Reading the interface between a minibinder and a colicin immunity protein

The binder covers a patch of strands and neighbouring loops on a colicin immunity protein from Pseudomonadota, a surface that mixes nonpolar side chains with charged ones. Every structure and outcome described here is computed rather than measured.

The target sequence is: MNIDHQRRYESPDDFFVLGGSVVMKVSADPAIAICVAAAEHGLVVARIEGGIWHNSGFEARLDCIWDGVDPPVDRRTTEQNNCAAADFVRSERKLHDAFVITAPPMAGWCSSYKPRKQ

The starting design, a minibinder of 93 residues, is: MKSFSEIVREAAEKYVKEFEERLKLNGIPVKLELIDSDVSDELPVGRLKYYGETENYKVSLEILVSKESVEKYGLLGFMPKEEVEEKPKEKNQ

Predicted starting complex, target first:
């Protein structure tokens, strides 16, 4: 239900099930898996912010930031972007062990309007 | 040039704007306002706290900024403490 802000998550499935975009801290291997799988979930990785996981909390590192494309974007652009995002994490995991992934819908929020009769 | 307080405020504001944009991309269009600060040239760490609400969410952000990091590199070395809490929809049952 709620994401635990004091936890580093190890399951990429938790990211998609709980809606981890922006708020979930994940280890490097899950982060790579999330980037690779995001397009099939309709998500584009717009930003990755990495850092160091301490017992006392997450230290955000300004030298571990990656910016992708912002929605709306098509599926081909999303796939290329998300592969680059995964490569960033692979290169950074030698120095950084926790990551925050911002992964909005590739279609954007404005295109998802669905009126309801209530 | 700029004082420590000015550097910290500018850097924190940049991070707050990025955090707001990430939340907006995630369907949470919140505006965060500074509600507390403890920044002085006499302390090794500055602390700023921001808060905002939407209809469905309460959002808080506390930023710790190291004086040493700012003085040495002009960069923030910081530990953001972010909380995003979904509001209860009904309290009385």

Substitutions always refer to the binder. Each mutant is made from the running best and compared with it, beginning with the starting design.

Q: What does Y15N, in the first helix, do?

A: Predicted affinity falls. Binder Tyr15 only grazes target Glu49, and the mutant cannot be placed reliably on the target, so the contacts do not explain the loss.

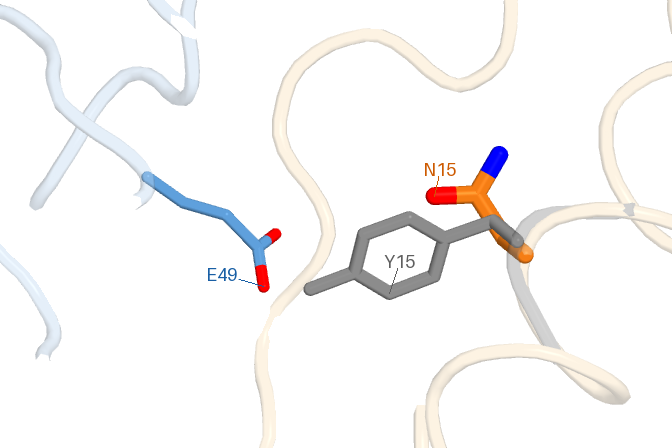
Y15N is overlaid on the earlier pose near target Glu49, with the old side chain gray, the new one orange and target residues blue. Throughout, dashed lines are the polar contacts of just the one model drawn; the text counts only contacts that most of the models share.

Q: How does R22L, further along that helix, fare?

A: It is expected to be a far weaker binder. Binder Arg22 forms a salt bridge with target Glu49 and lies against target Val22 and Thr102. The mutant has no dependable pose, perhaps because leucine offers neither the charge nor the reach.

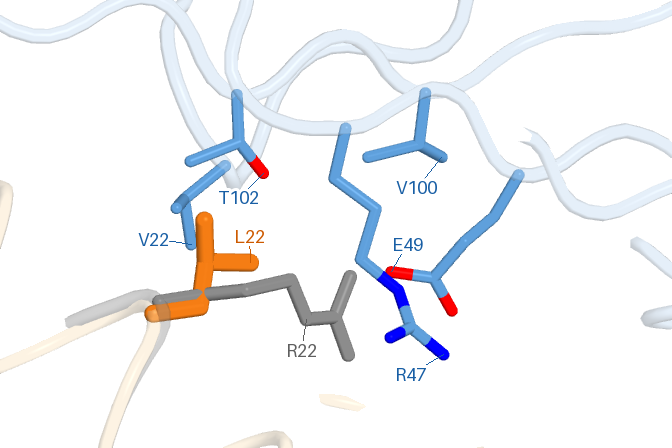
R22L is overlaid on the earlier pose among target Val22, Glu49 and Thr102.

Q: What follows from V84Q, in the fourth strand?

A: Predicted binding is much weaker. Binder Val84 rests on target Val23, a nonpolar contact that probably suits glutamine's polar amide poorly, though the mutant's placement is uncertain.

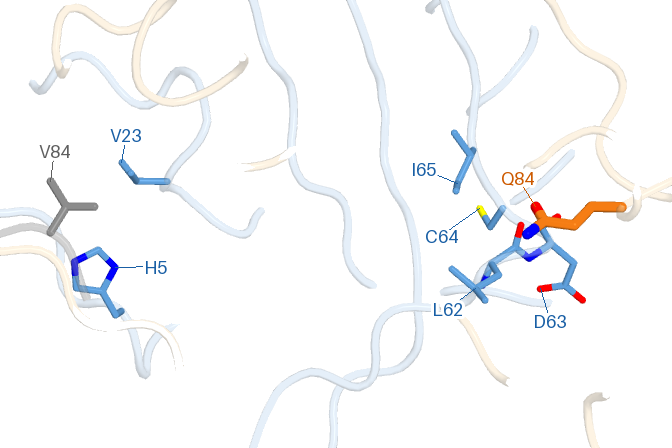
V84Q is superimposed on the earlier pose near target His5, Val23 and Leu62.

Q: What about G27L, in a loop, together with M79I, in the fourth strand?

A: The pair is predicted to be damaging. Binder Gly27 skims target Trp109, while binder Met79 lies on target Gly57 and Glu59. No clear pose emerges, and neither substitution can be blamed alone.

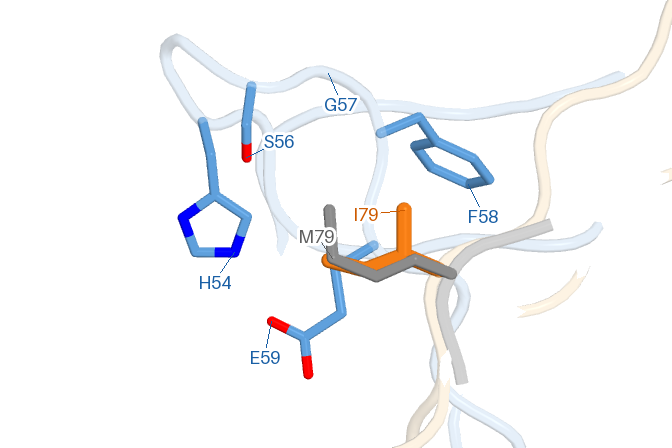
M79I is shown with target Ser56, Gly57 and Glu59.

Q: And lysine at both positions, G27K with M79K?

A: Predicted affinity falls, again without a trustworthy pose. Losing glycine's flexibility could account for both paired mutants, but so could losing methionine's fit against target Gly57 and Glu59.

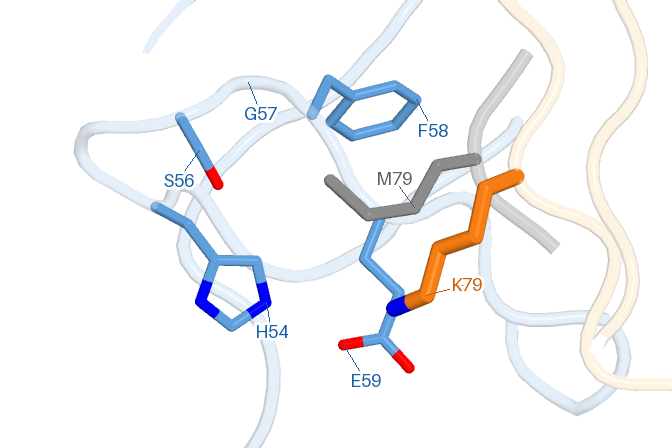
M79K is overlaid on the earlier pose beside target Ser56, Gly57 and Glu59.

Q: How do F78K and P80Y, both in the fourth strand, act together?

A: Predicted binding is weaker. Binder Phe78 makes a backbone hydrogen bond with target Ala60 and leans on target Leu62, and binder Pro80 also touches that alanine. Added charge or bulk may disturb this nonpolar patch, but the new contacts are unresolved.

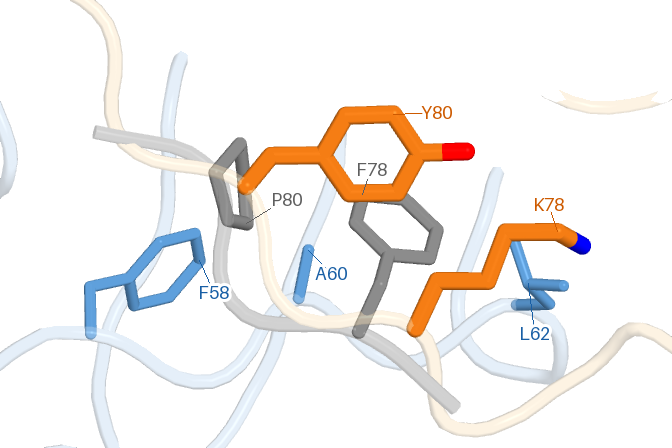
F78K and P80Y are superimposed on the earlier pose by target Phe58, Ala60 and Leu62.

Q: What does F78A do alone?

A: Predicted affinity rises sharply, and this mutant becomes the running best. Alanine keeps the backbone bond to target Ala60 but leaves target Leu62. Binder Tyr15 now settles on both residues and binder Glu18 meets target Ile65, while binder Pro80 and Val84 lose their contacts with target Ala60 and Val23. Removing the ring plausibly lets the helix sit closer.

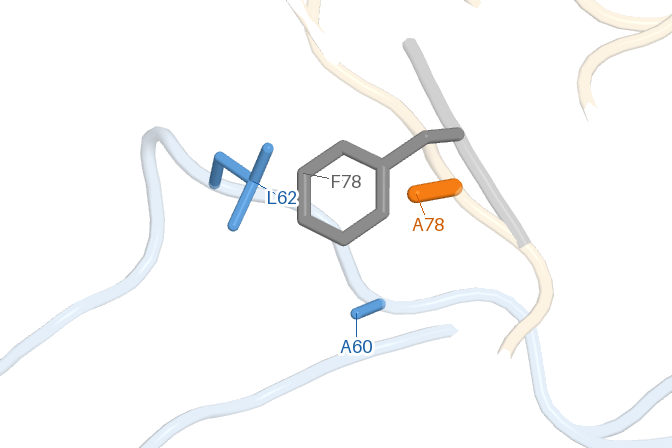
F78A is shown beside target Ala60 and Leu62.

Q: What happens when A78S adds a hydroxyl there?

A: The mutant is expected to be a much weaker binder. The backbone bond survives and binder Pro80 and Val84 regain their contacts, but binder Tyr15 leaves target Leu62, and binder Glu21 moves away from target Arg47 and Asp70. A polar group seems ill suited to this nonpolar spot.

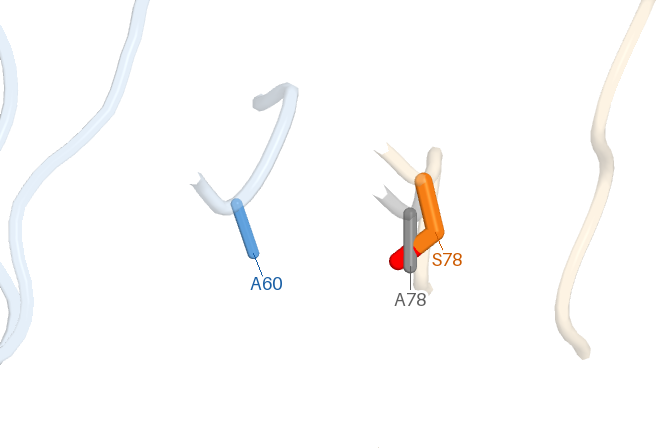
A78S is shown next to target Ala60.

Q: How does E18R in the first helix, combined with M79K, turn out?

A: Predicted binding is stronger, and both substitutions join the running best. Binder Glu18 has a salt bridge to target Arg47, whereas Arg18 bridges to target Glu49 and Asp67 and still touches target Ile65. It lies near the like charge of target Arg47, but binder Glu21 now pairs with that residue, which may offset the repulsion. Binder Lys79 keeps the contact with target Glu59 and drops one with target Ser56. The new charge network is a likely cause, although neither substitution is tested alone.

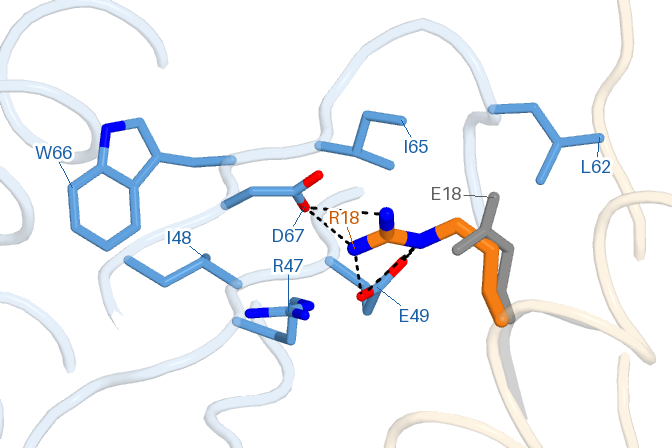
E18R is shown among target Arg47, Glu49, Ile65 and Asp67.

Q: Back in the fourth strand, what does A78L bring?

A: It is predicted to be advantageous and is carried forward. Leucine, like alanine, bonds through its backbone to target Ala60, so the contacts leave the gain unexplained. A larger aliphatic side chain may simply fill the space better.

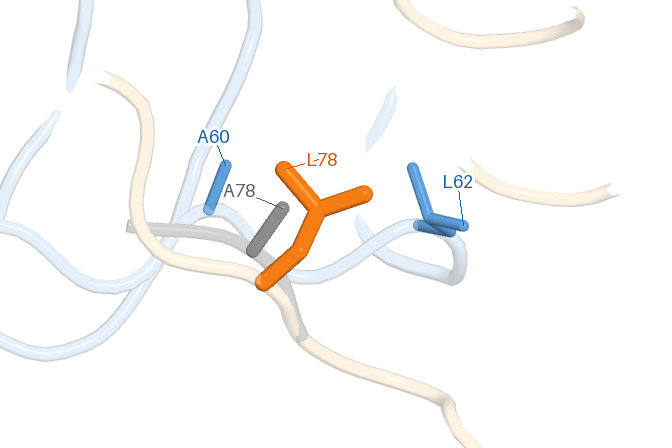
A78L is shown with target Ala60 and Leu62.

Q: What is the effect of G77W, one residue earlier?

A: Predicted affinity falls. Binder Gly77 only brushes target Glu59, Ala60 and Arg61, while tryptophan lies against that glutamate and hydrogen bonds to it. The added contacts do not account for the result; the backbone here may favor glycine.

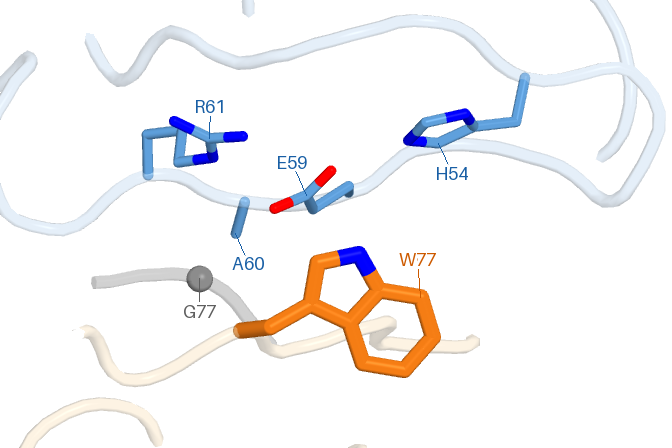
G77W is shown near target Glu59, Ala60 and Arg61.

Q: How does V84L, further down the strand, compare?

A: It is predicted to be tolerated, with about the same binding, and the running best keeps valine. Binder Val84 is by now back against target Val23, which leucine hardly reaches. Set beside V84Q, this suggests that nonpolar character matters more than close packing.

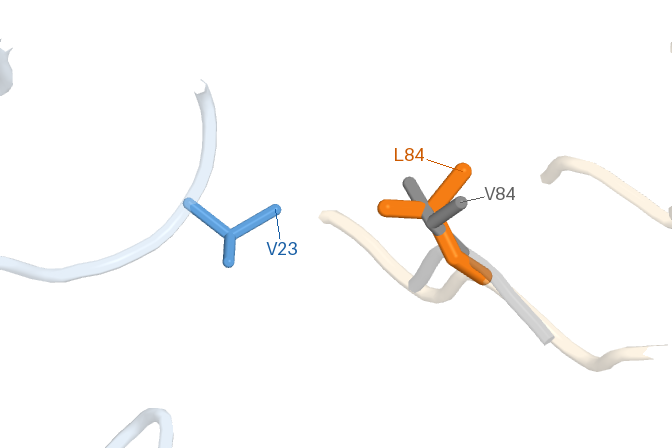
V84L is shown beside target Val23.

Q: What does L78K do?

A: Predicted binding is far weaker. Lysine has no lasting contact with the target, the pose shifts, and the backbone bonds from binder position 78 to target Ala60 and from binder Leu76 to target Leu62 both disappear. A charge at this nonpolar site probably disrupts the strand pairing.

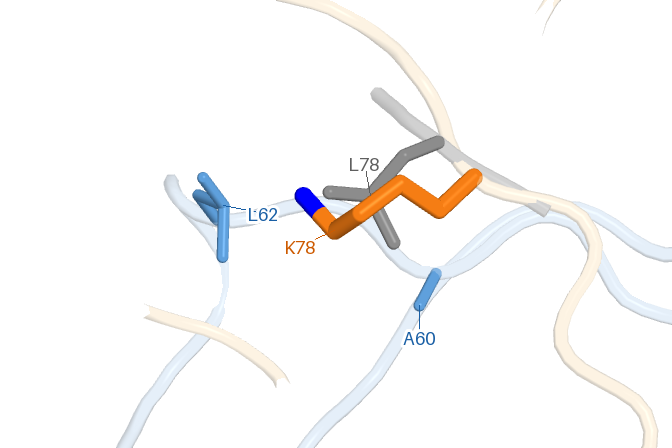
L78K is shown with target Ala60 and Leu62.

Q: What comes of G77P?

A: It is predicted to be severely damaging. Proline trades glycine's light contacts for a faint one with target Phe58, and binder Leu76 loses its backbone bond to target Leu62. The ring likely prevents the backbone shape that pairing requires.

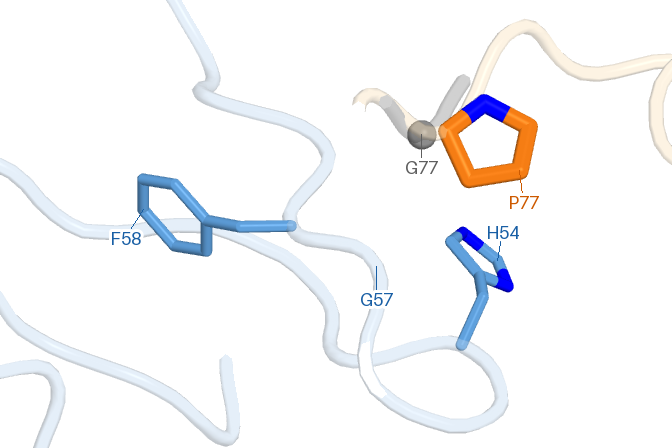
G77P is shown near target His54, Gly57 and Phe58, with the old binder overlaid on the new pose.

Q: What if L78F restores the starting residue?

A: Predicted affinity falls steeply. Phenylalanine keeps the backbone bond to target Ala60 and adds contact with target Leu62, so no lost contact explains this. Together with F78A, it suggests that a broad, rigid ring fits poorly here.

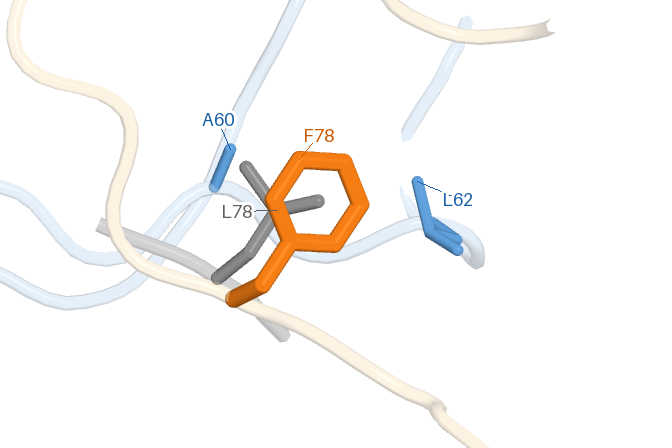
L78F is shown next to target Ala60 and Leu62.

Q: How does L25D in the first helix fare alongside E86L in the fourth strand?

A: This mutant is expected to be a far weaker binder. Binder Leu25 nestles against target Arg47, Asp70 and Thr102. Aspartate gains a salt bridge to the arginine but brings its negative charge close to target Asp70. Binder Phe19 also leaves target Val22, and binder Arg22 leaves target Arg47. Binder position 86 has no persistent contact either way, so L25D is the likelier cause, though it is not isolated.

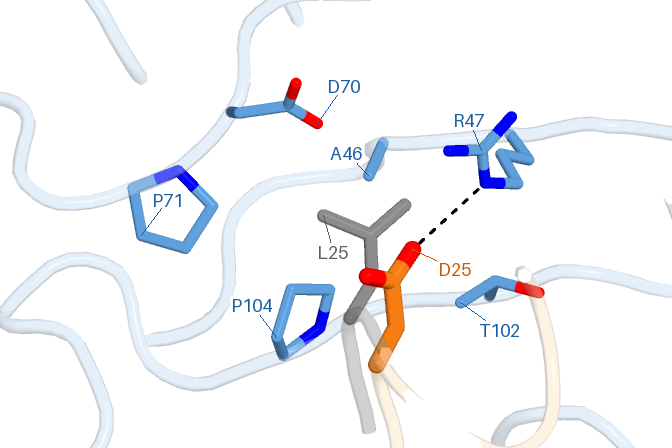
L25D is shown among target Arg47, Asp70 and Thr102.

The best design overall carries E18R, F78L and M79K, and is expected to be a far stronger binder than the start. Its sequence is: MKSFSEIVREAAEKYVKRFEERLKLNGIPVKLELIDSDVSDELPVGRLKYYGETENYKVSLEILVSKESVEKYGLLGLKPKEEVEEKPKEKNQ

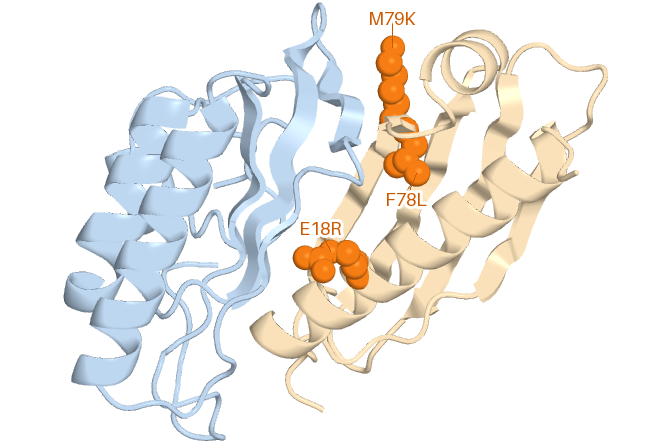
The final complex shows the target in pale blue and the binder in pale orange, with side chains that differ from the start as orange spheres.

The predictions favor a binder that grips this target with both a helix and a strand. On the helix, they favor Arg22 against target Glu49 and, on evidence from paired substitutions, Arg18 by target Glu49 and Asp67 and a nonpolar Leu25, with binder Glu21 balancing target Arg47. Along the strand, they favor backbone bonds from binder positions 76 and 78 to target Leu62 and Ala60, with glycine at binder position 77, an aliphatic side chain at 78 (leucine above alanine) and valine or leucine at 84. Binder Lys79 is compatible, but its own contribution is unknown. On the binder, the predictions argue against phenylalanine, serine or lysine at 78, proline or tryptophan at 77, glutamine at 84, asparagine at 15, leucine at 22 and probably aspartate at 25.